A binder for this site on a DUF2795 domain-containing protein from Pseudonocardiaceae has to match a chemically mixed surface. Nonpolar side chains lie among amides, acids and bases, spread over several helices and loops, and covering a polar group costs it its water unless the binder supplies a partner. The starting design is a helical minibinder of 75 residues.

Target sequence: MRELPVPLMGDRTSAGGRAGYYRAMTVNPIQVQKFLSGVDYPATKDDIVDTAQAQGADDDLLEVLRNLPMDQFDSPNDVSEAIGKLNDQ

Starting binder sequence: PPPRRPLTARARRALRLFREFLEENYGDRSERTAIRVAVRNMERIGQEVDDDDEFIEIIRENYEVSDEVVRRMRQ

Computed backbone of the complex, before any changes:
Amino acid sequence: MRELPVPLMGDRTSAGGRAGYYRAMTVNPIQVQKFLSGVDYPATKDDIVDTAQAQGADDDLLEVLRNLPMDQFDSPNDVSEAIGKLNDQ
Amino acid sequence: PPPRRPLTARARRALRLFREFLEENYGDRSERTAIRVAVRNMERIGQEVDDDDEFIEIIRENYEVSDEVVRRMRQ
Repeated sequence: MRELPVPLMGDRTSAGGRAGYYRAMTVNPIQVQKFLSGVDYPATKDDIVDTAQAQGADDDLLEVLRNLPMDQFDSPNDVSEAIGKLNDQ
Repeated sequence: PPPRRPLTARARRALRLFREFLEENYGDRSERTAIRVAVRNMERIGQEVDDDDEFIEIIRENYEVSDEVVRRMRQ
């Protein structure tokens, strides 16, 4: 049974509201790419994670990157494709 | 499970303006897939949110869309 919470209409004023809920529930690929500026492609997953960490990405974002479904990325678009697949799950 | 709804005309227009905003601000070659993924994510969220003004606010806060574009979305 899926246990994902959906905010009630009144949740807009608590815990960041509905916008905050969706910010926490989905990975923003535009934001991810900002943390990956400076990556030299082709790059490994470790290269991607190390760069994002150096750019100040928080632990939640780093964990998303560690769980991407491939280990090597030929371009920034490959990273965004992987994020899209993760969001589809 | 949350109900899924067809997008309203307002929500579809908001998504078109959102895509245009991203293309204007992040449209180089390295960002094209990120834009497509971002728009797809918001499309899915729009099918779960029953208030178009709330949906537009979710777009604004998640992607820092400019005030000018948000005003156009709300019209």

All structures and outcomes are computed, with effects on binding estimated from modelled interfaces rather than measured. Each design is compared with its parent, the best sequence up to that point. Mutated positions always belong to the binder.

## Design 1: positions 49 and 54

V to D at position 49, with E to R at position 54, greatly reduces predicted binding. In the parent, V49 rests against target Y22 and E54 forms a salt bridge with target R18. Neither replacement keeps a steady contact, and the binder shifts. Both a lost nonpolar contact and a positive charge facing R18 could contribute.

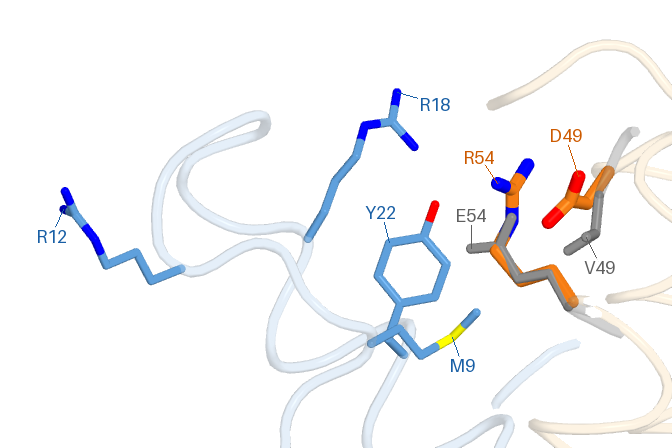
E54R and V49D near target R18 and Y22, with old side chains in gray, new ones in orange and target residues in blue. Throughout, dashed lines are the polar contacts of just the one model drawn; the text counts only contacts that most of the models share.

## Design 2: positions 36 and 63

With R to E at position 36 and Y to F at position 63, the binder is much less likely to bind, by the model. The salt bridge to target E81 disappears, and an acid there may be repelled. F63 still touches target N28 but leaves I30. The hydrogen bond from binder Y26 to target K34 also breaks.

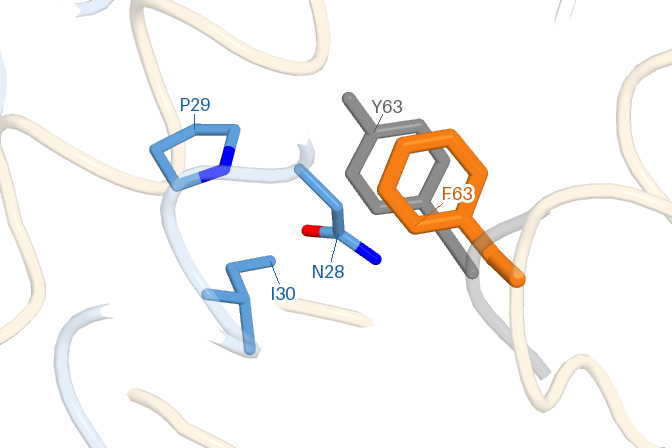
Y63F with target N28, P29 and I30.

## Design 3: positions 34 and 62

Predicted affinity decreases sharply for A to E at position 34 with N to E at position 62. Where A34 touches only target P29, glutamate also reaches I30, Q33 and S80. E62 loses the asparagine's hydrogen bonds to the backbone of target A19 and R23. The binder moves, and its Y26 leaves target K34, suggesting that the added contacts reflect crowding.

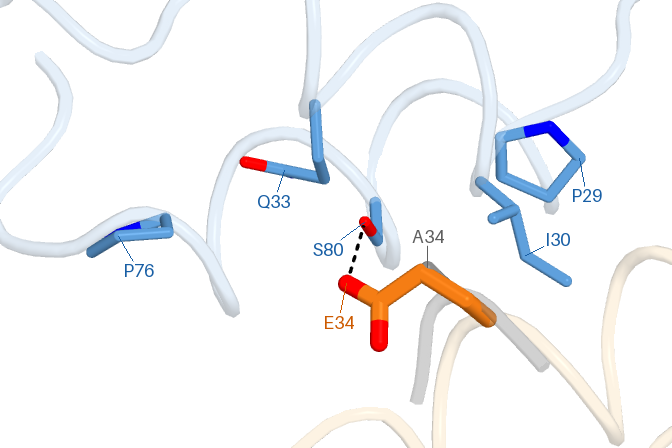
A34E with target P29, I30, Q33 and S80.

## Design 4: positions 29 and 54

R to E at position 29 and E to D at position 54 improve predicted binding. R29 only grazes target N77, whereas E29 hydrogen-bonds to it through the backbone. D54 keeps the salt bridge to target R18 with a shorter side chain, and binder D50 now meets target M9. Either mutation may be responsible, and both pass into the new parent.

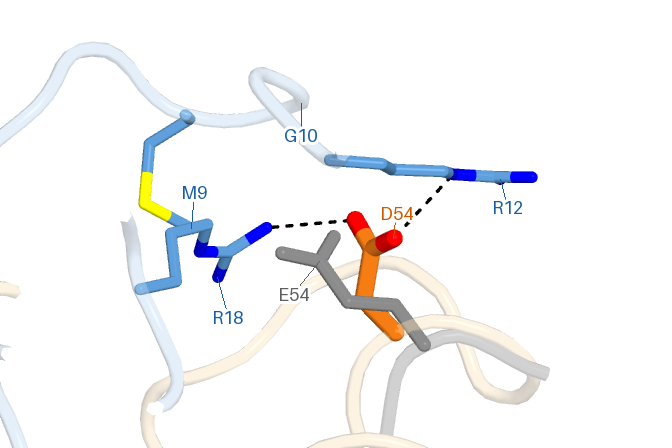
E54D with target M9, R12 and R18.

## Design 5: positions 31 and 38

The design carrying E to V at position 31 and A to Q at position 38 is predicted to bind far more weakly. V31 gains contact with target Q33, while Q38 spreads from target P29 onto N28 and I30. Binder R36 and E48 lose their bonds to target E81 and Y22. Glutamine may be too large for the alanine's place.

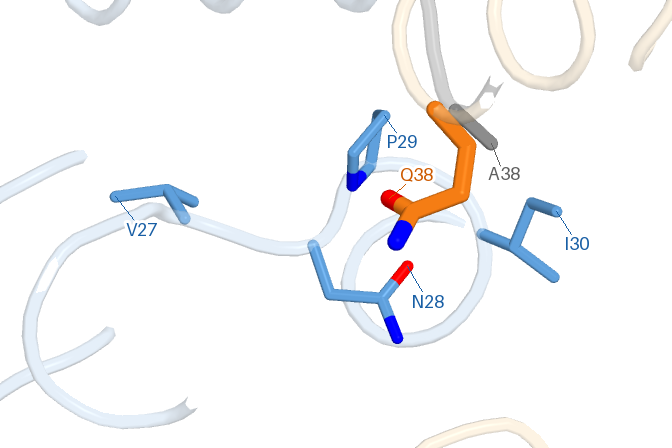
A38Q with target N28, P29 and I30.

## Design 6: positions 34 and 63

Combining A to T at position 34 with Y to F at position 63 strongly reduces predicted binding. T34 adds contacts with target I30 and Q33 and a hydrogen bond to S80, and F63 retains N28 and I30. However, binder Y26 again separates from target K34. Even modest bulk at 34 may disturb the fit, although the missing hydroxyl at 63 is an equally open explanation.

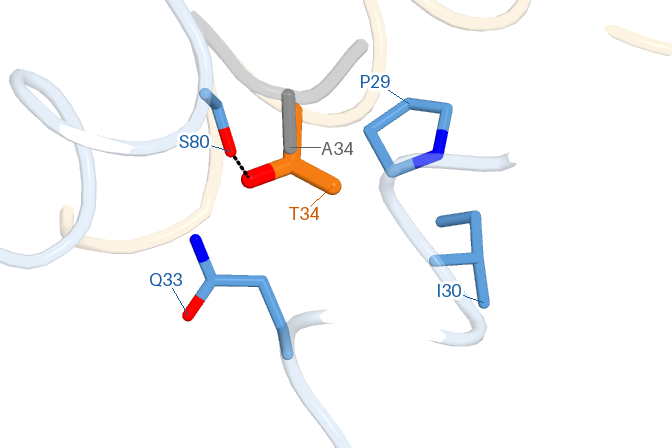
A34T with target P29, I30, Q33 and S80.

## Design 7: positions 22 and 37

After L to Y at position 22 and V to S at position 37, predicted affinity decreases steeply. The binder cannot be placed reliably, so its new contacts are unknown. In the parent, L22 lies against target I30, and V37 against P29 and G84. A larger ring and a small polar side chain could each spoil this nonpolar fit.

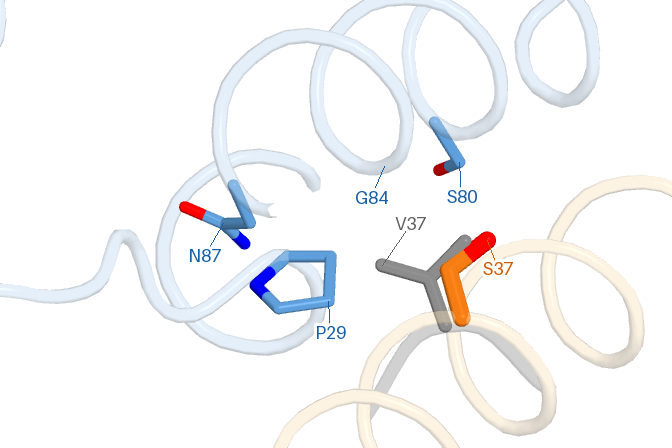
V37S laid onto the parent's pose, with target P29, S80, G84 and N87.

## Design 8: positions 41 and 50

N to Y at position 41, together with D to W at position 50, makes binding less likely, by the model. Y41 touches target T26 and N87 but gives up the hydrogen bonds to N87 and the V27 backbone. W50 loses target M9 and finds no lasting partner. Binder D54 also loses its salt bridge to target R18.

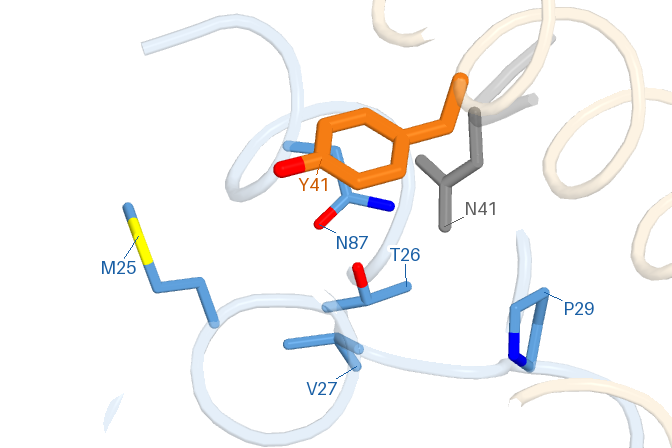
N41Y with target T26, V27 and N87.

## Design 9: positions 38 and 51

Predicted binding is greatly reduced by A to M at position 38 with D to E at position 51. M38 extends from target P29 to I30, while binder L22 and Y26 lose their hold on target I30 and K34. E51 drops the aspartate's salt bridge to target R12. Polar and nonpolar replacements at 38 both accompany large losses, which points tentatively to size.

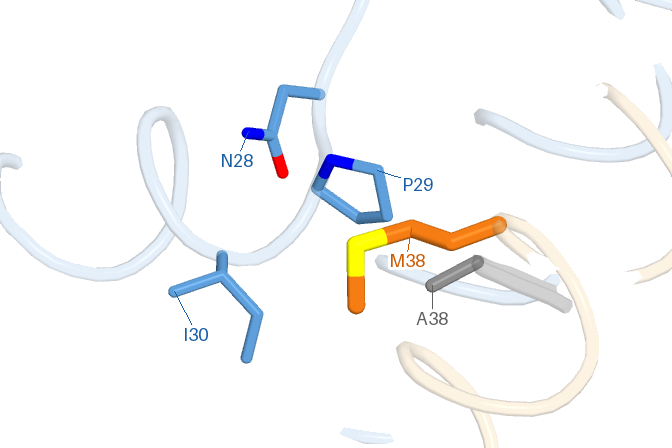
A38M with target N28, P29 and I30.

## Design 10: positions 41 and 61

Pairing N to Y at position 41 with E to F at position 61 decreases predicted affinity. F61 widens the contact at target A19 to include G20 and R23, but binder N62 loses its bond to the A19 backbone. Y41 again trades hydrogen bonds for ring contact. Its presence in both this design and design 8 suggests that the trade is unfavorable.

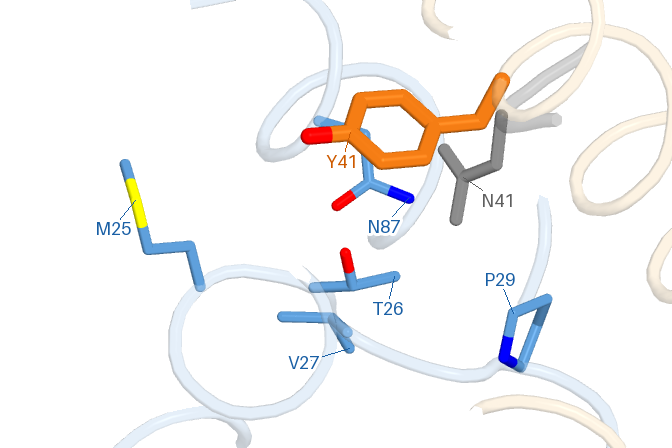
N41Y with target T26, V27, P29 and N87.

## Design 11: positions 31 and 45

With E to V at position 31 and I to R at position 45, the binder is predicted to bind more weakly. V31 again reaches target Q33. R45 loses the isoleucine's contact with target Y22, the binder shifts, and its E48 and V49 leave that ring too. A flexible, charged side chain probably covers Y22 less well than a branched hydrocarbon.

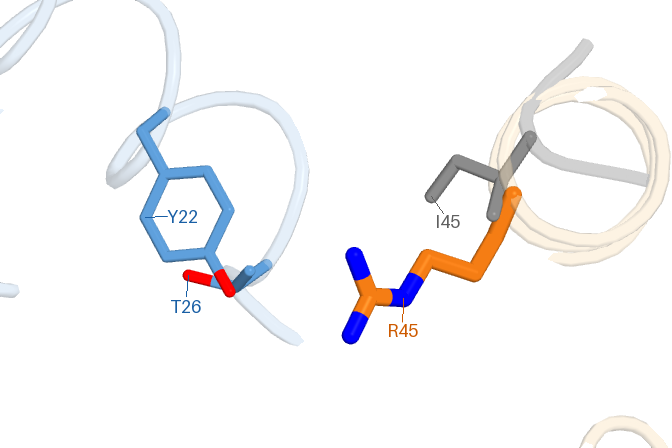
I45R with target Y22 and T26.

## Design 12: positions 31 and 41

Predicted affinity increases with E to Y at position 31 and N to D at position 41. E31 only brushes target N77, but Y31 lies against I30 and Q33, plausibly burying more surface. D41 loses the bond to the target's V27 backbone and keeps the one to N87. Binder A34 gains target I30, R40 hydrogen-bonds to the backbone of target G84, and A38 leaves target P29. Both mutations are carried into the new parent.

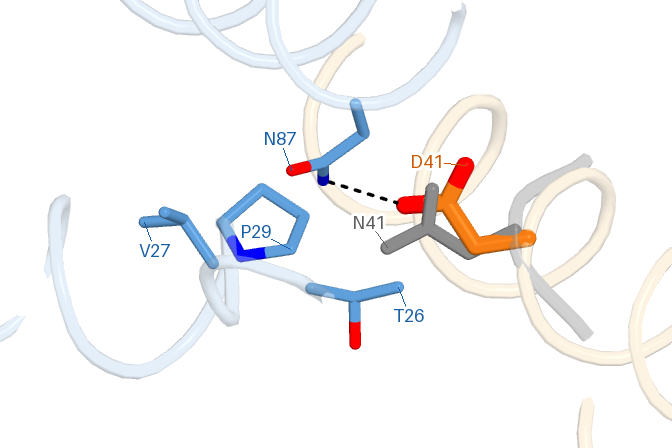
N41D with target T26, V27, P29 and N87.

## Design 13: positions 58 and 61

I to L at position 58 and E to D at position 61 leave predicted binding essentially unchanged. L58 keeps target A19 and Y22 but releases R18. D61 exchanges contact with A19 for a backbone hydrogen bond to target R23. These conservative mutations appear tolerated, and the parent is retained.

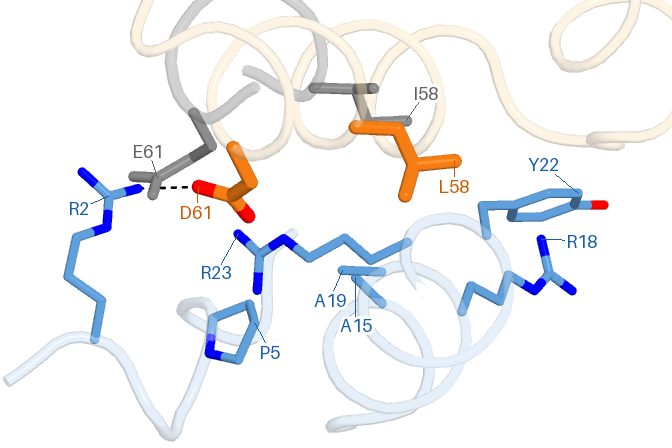
I58L and E61D with target R18, A19, Y22 and R23.

## Design 14: positions 36 and 48

For R to Q at position 36 with E to D at position 48, predicted affinity stays about the same. Q36 loses the salt bridge to target E81, while D48 turns a marginal contact with target Y22 into a hydrogen bond. Either the effects cancel or the bridge matters little, so its loss alone may not explain design 2. The parent stays.

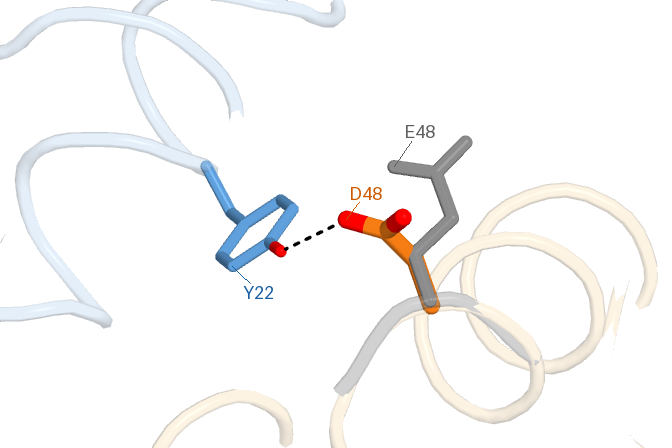
E48D with target Y22.

## Design 15: positions 31 and 42

Y to D at position 31, with M to L at position 42, reduces predicted binding. D31 gives up target I30 and scarcely reaches Q33, and binder A34 loses I30 too. A new salt bridge from binder E64 to target K34 does not compensate. Position 42 has no steady target contact in either form, so the lost ring is the likelier cause.

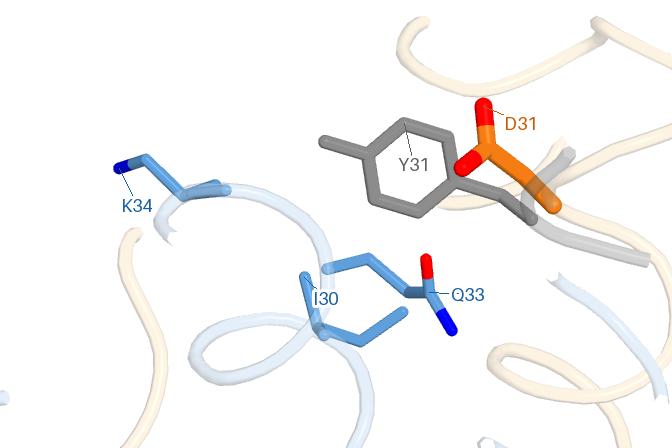
Y31D with target I30, Q33 and K34.

## Design 16: positions 48 and 58

With E to L at position 48 and I to L at position 58, the binder is about as likely to bind as its parent, by the model. L48, like the glutamate, only skims target Y22. L58 again keeps target A19 and Y22 without R18. Neither mutation is carried forward.

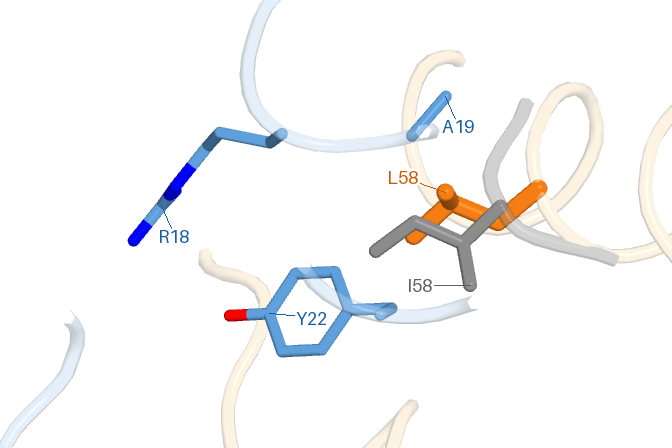
I58L with target R18, A19 and Y22.

## What the predictions favor

Design 12 is the best overall. It carries E29, Y31, D41 and D54, has a confidently modelled interface, and is predicted to bind much more tightly than the starting design.

Final binder sequence: PPPRRPLTARARRALRLFREFLEENYGDESYRTAIRVAVRDMERIGQEVDDDDDFIEIIRENYEVSDEVVRRMRQ

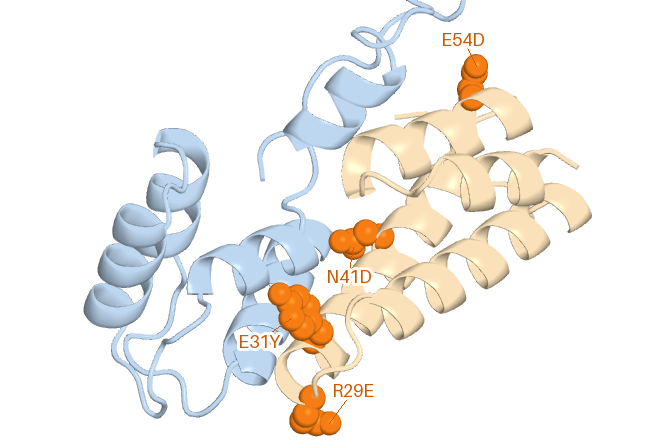
The final complex, with the target in pale blue, the binder in pale orange and side chains that differ from the start as orange spheres.

Because mutations come in pairs, preferences at single positions are inferences. Around target P29 and I30, the predictions favor close nonpolar contact from binder L22, V37 and the tyrosines at 26, 31 and 63, with small alanines at 34 and 38. Binder Y26 also hydrogen-bonds to target K34, a bond missing from many designs with reduced predicted binding.

Target Y22 is best matched by aliphatic side chains at binder positions 45, 49 and 58, where leucine can replace isoleucine at 58. Position 48 accepts an acid or leucine. Target R18 calls for an acid at 54, supported by binder D50. Elsewhere, the favored design has a short polar residue at 41 for target N87, N62 against the target backbone, T33 at target N77 and R44 paired with target D88.

The predictions argue against enlarging 34 or 38, placing a ring at 41, removing the ring at 31 or the hydroxyl at 63, and charging the aliphatic positions beside target Y22. They also disfavor setting like charges against target R18 or E81, even where those mutations leave much of the interface in place.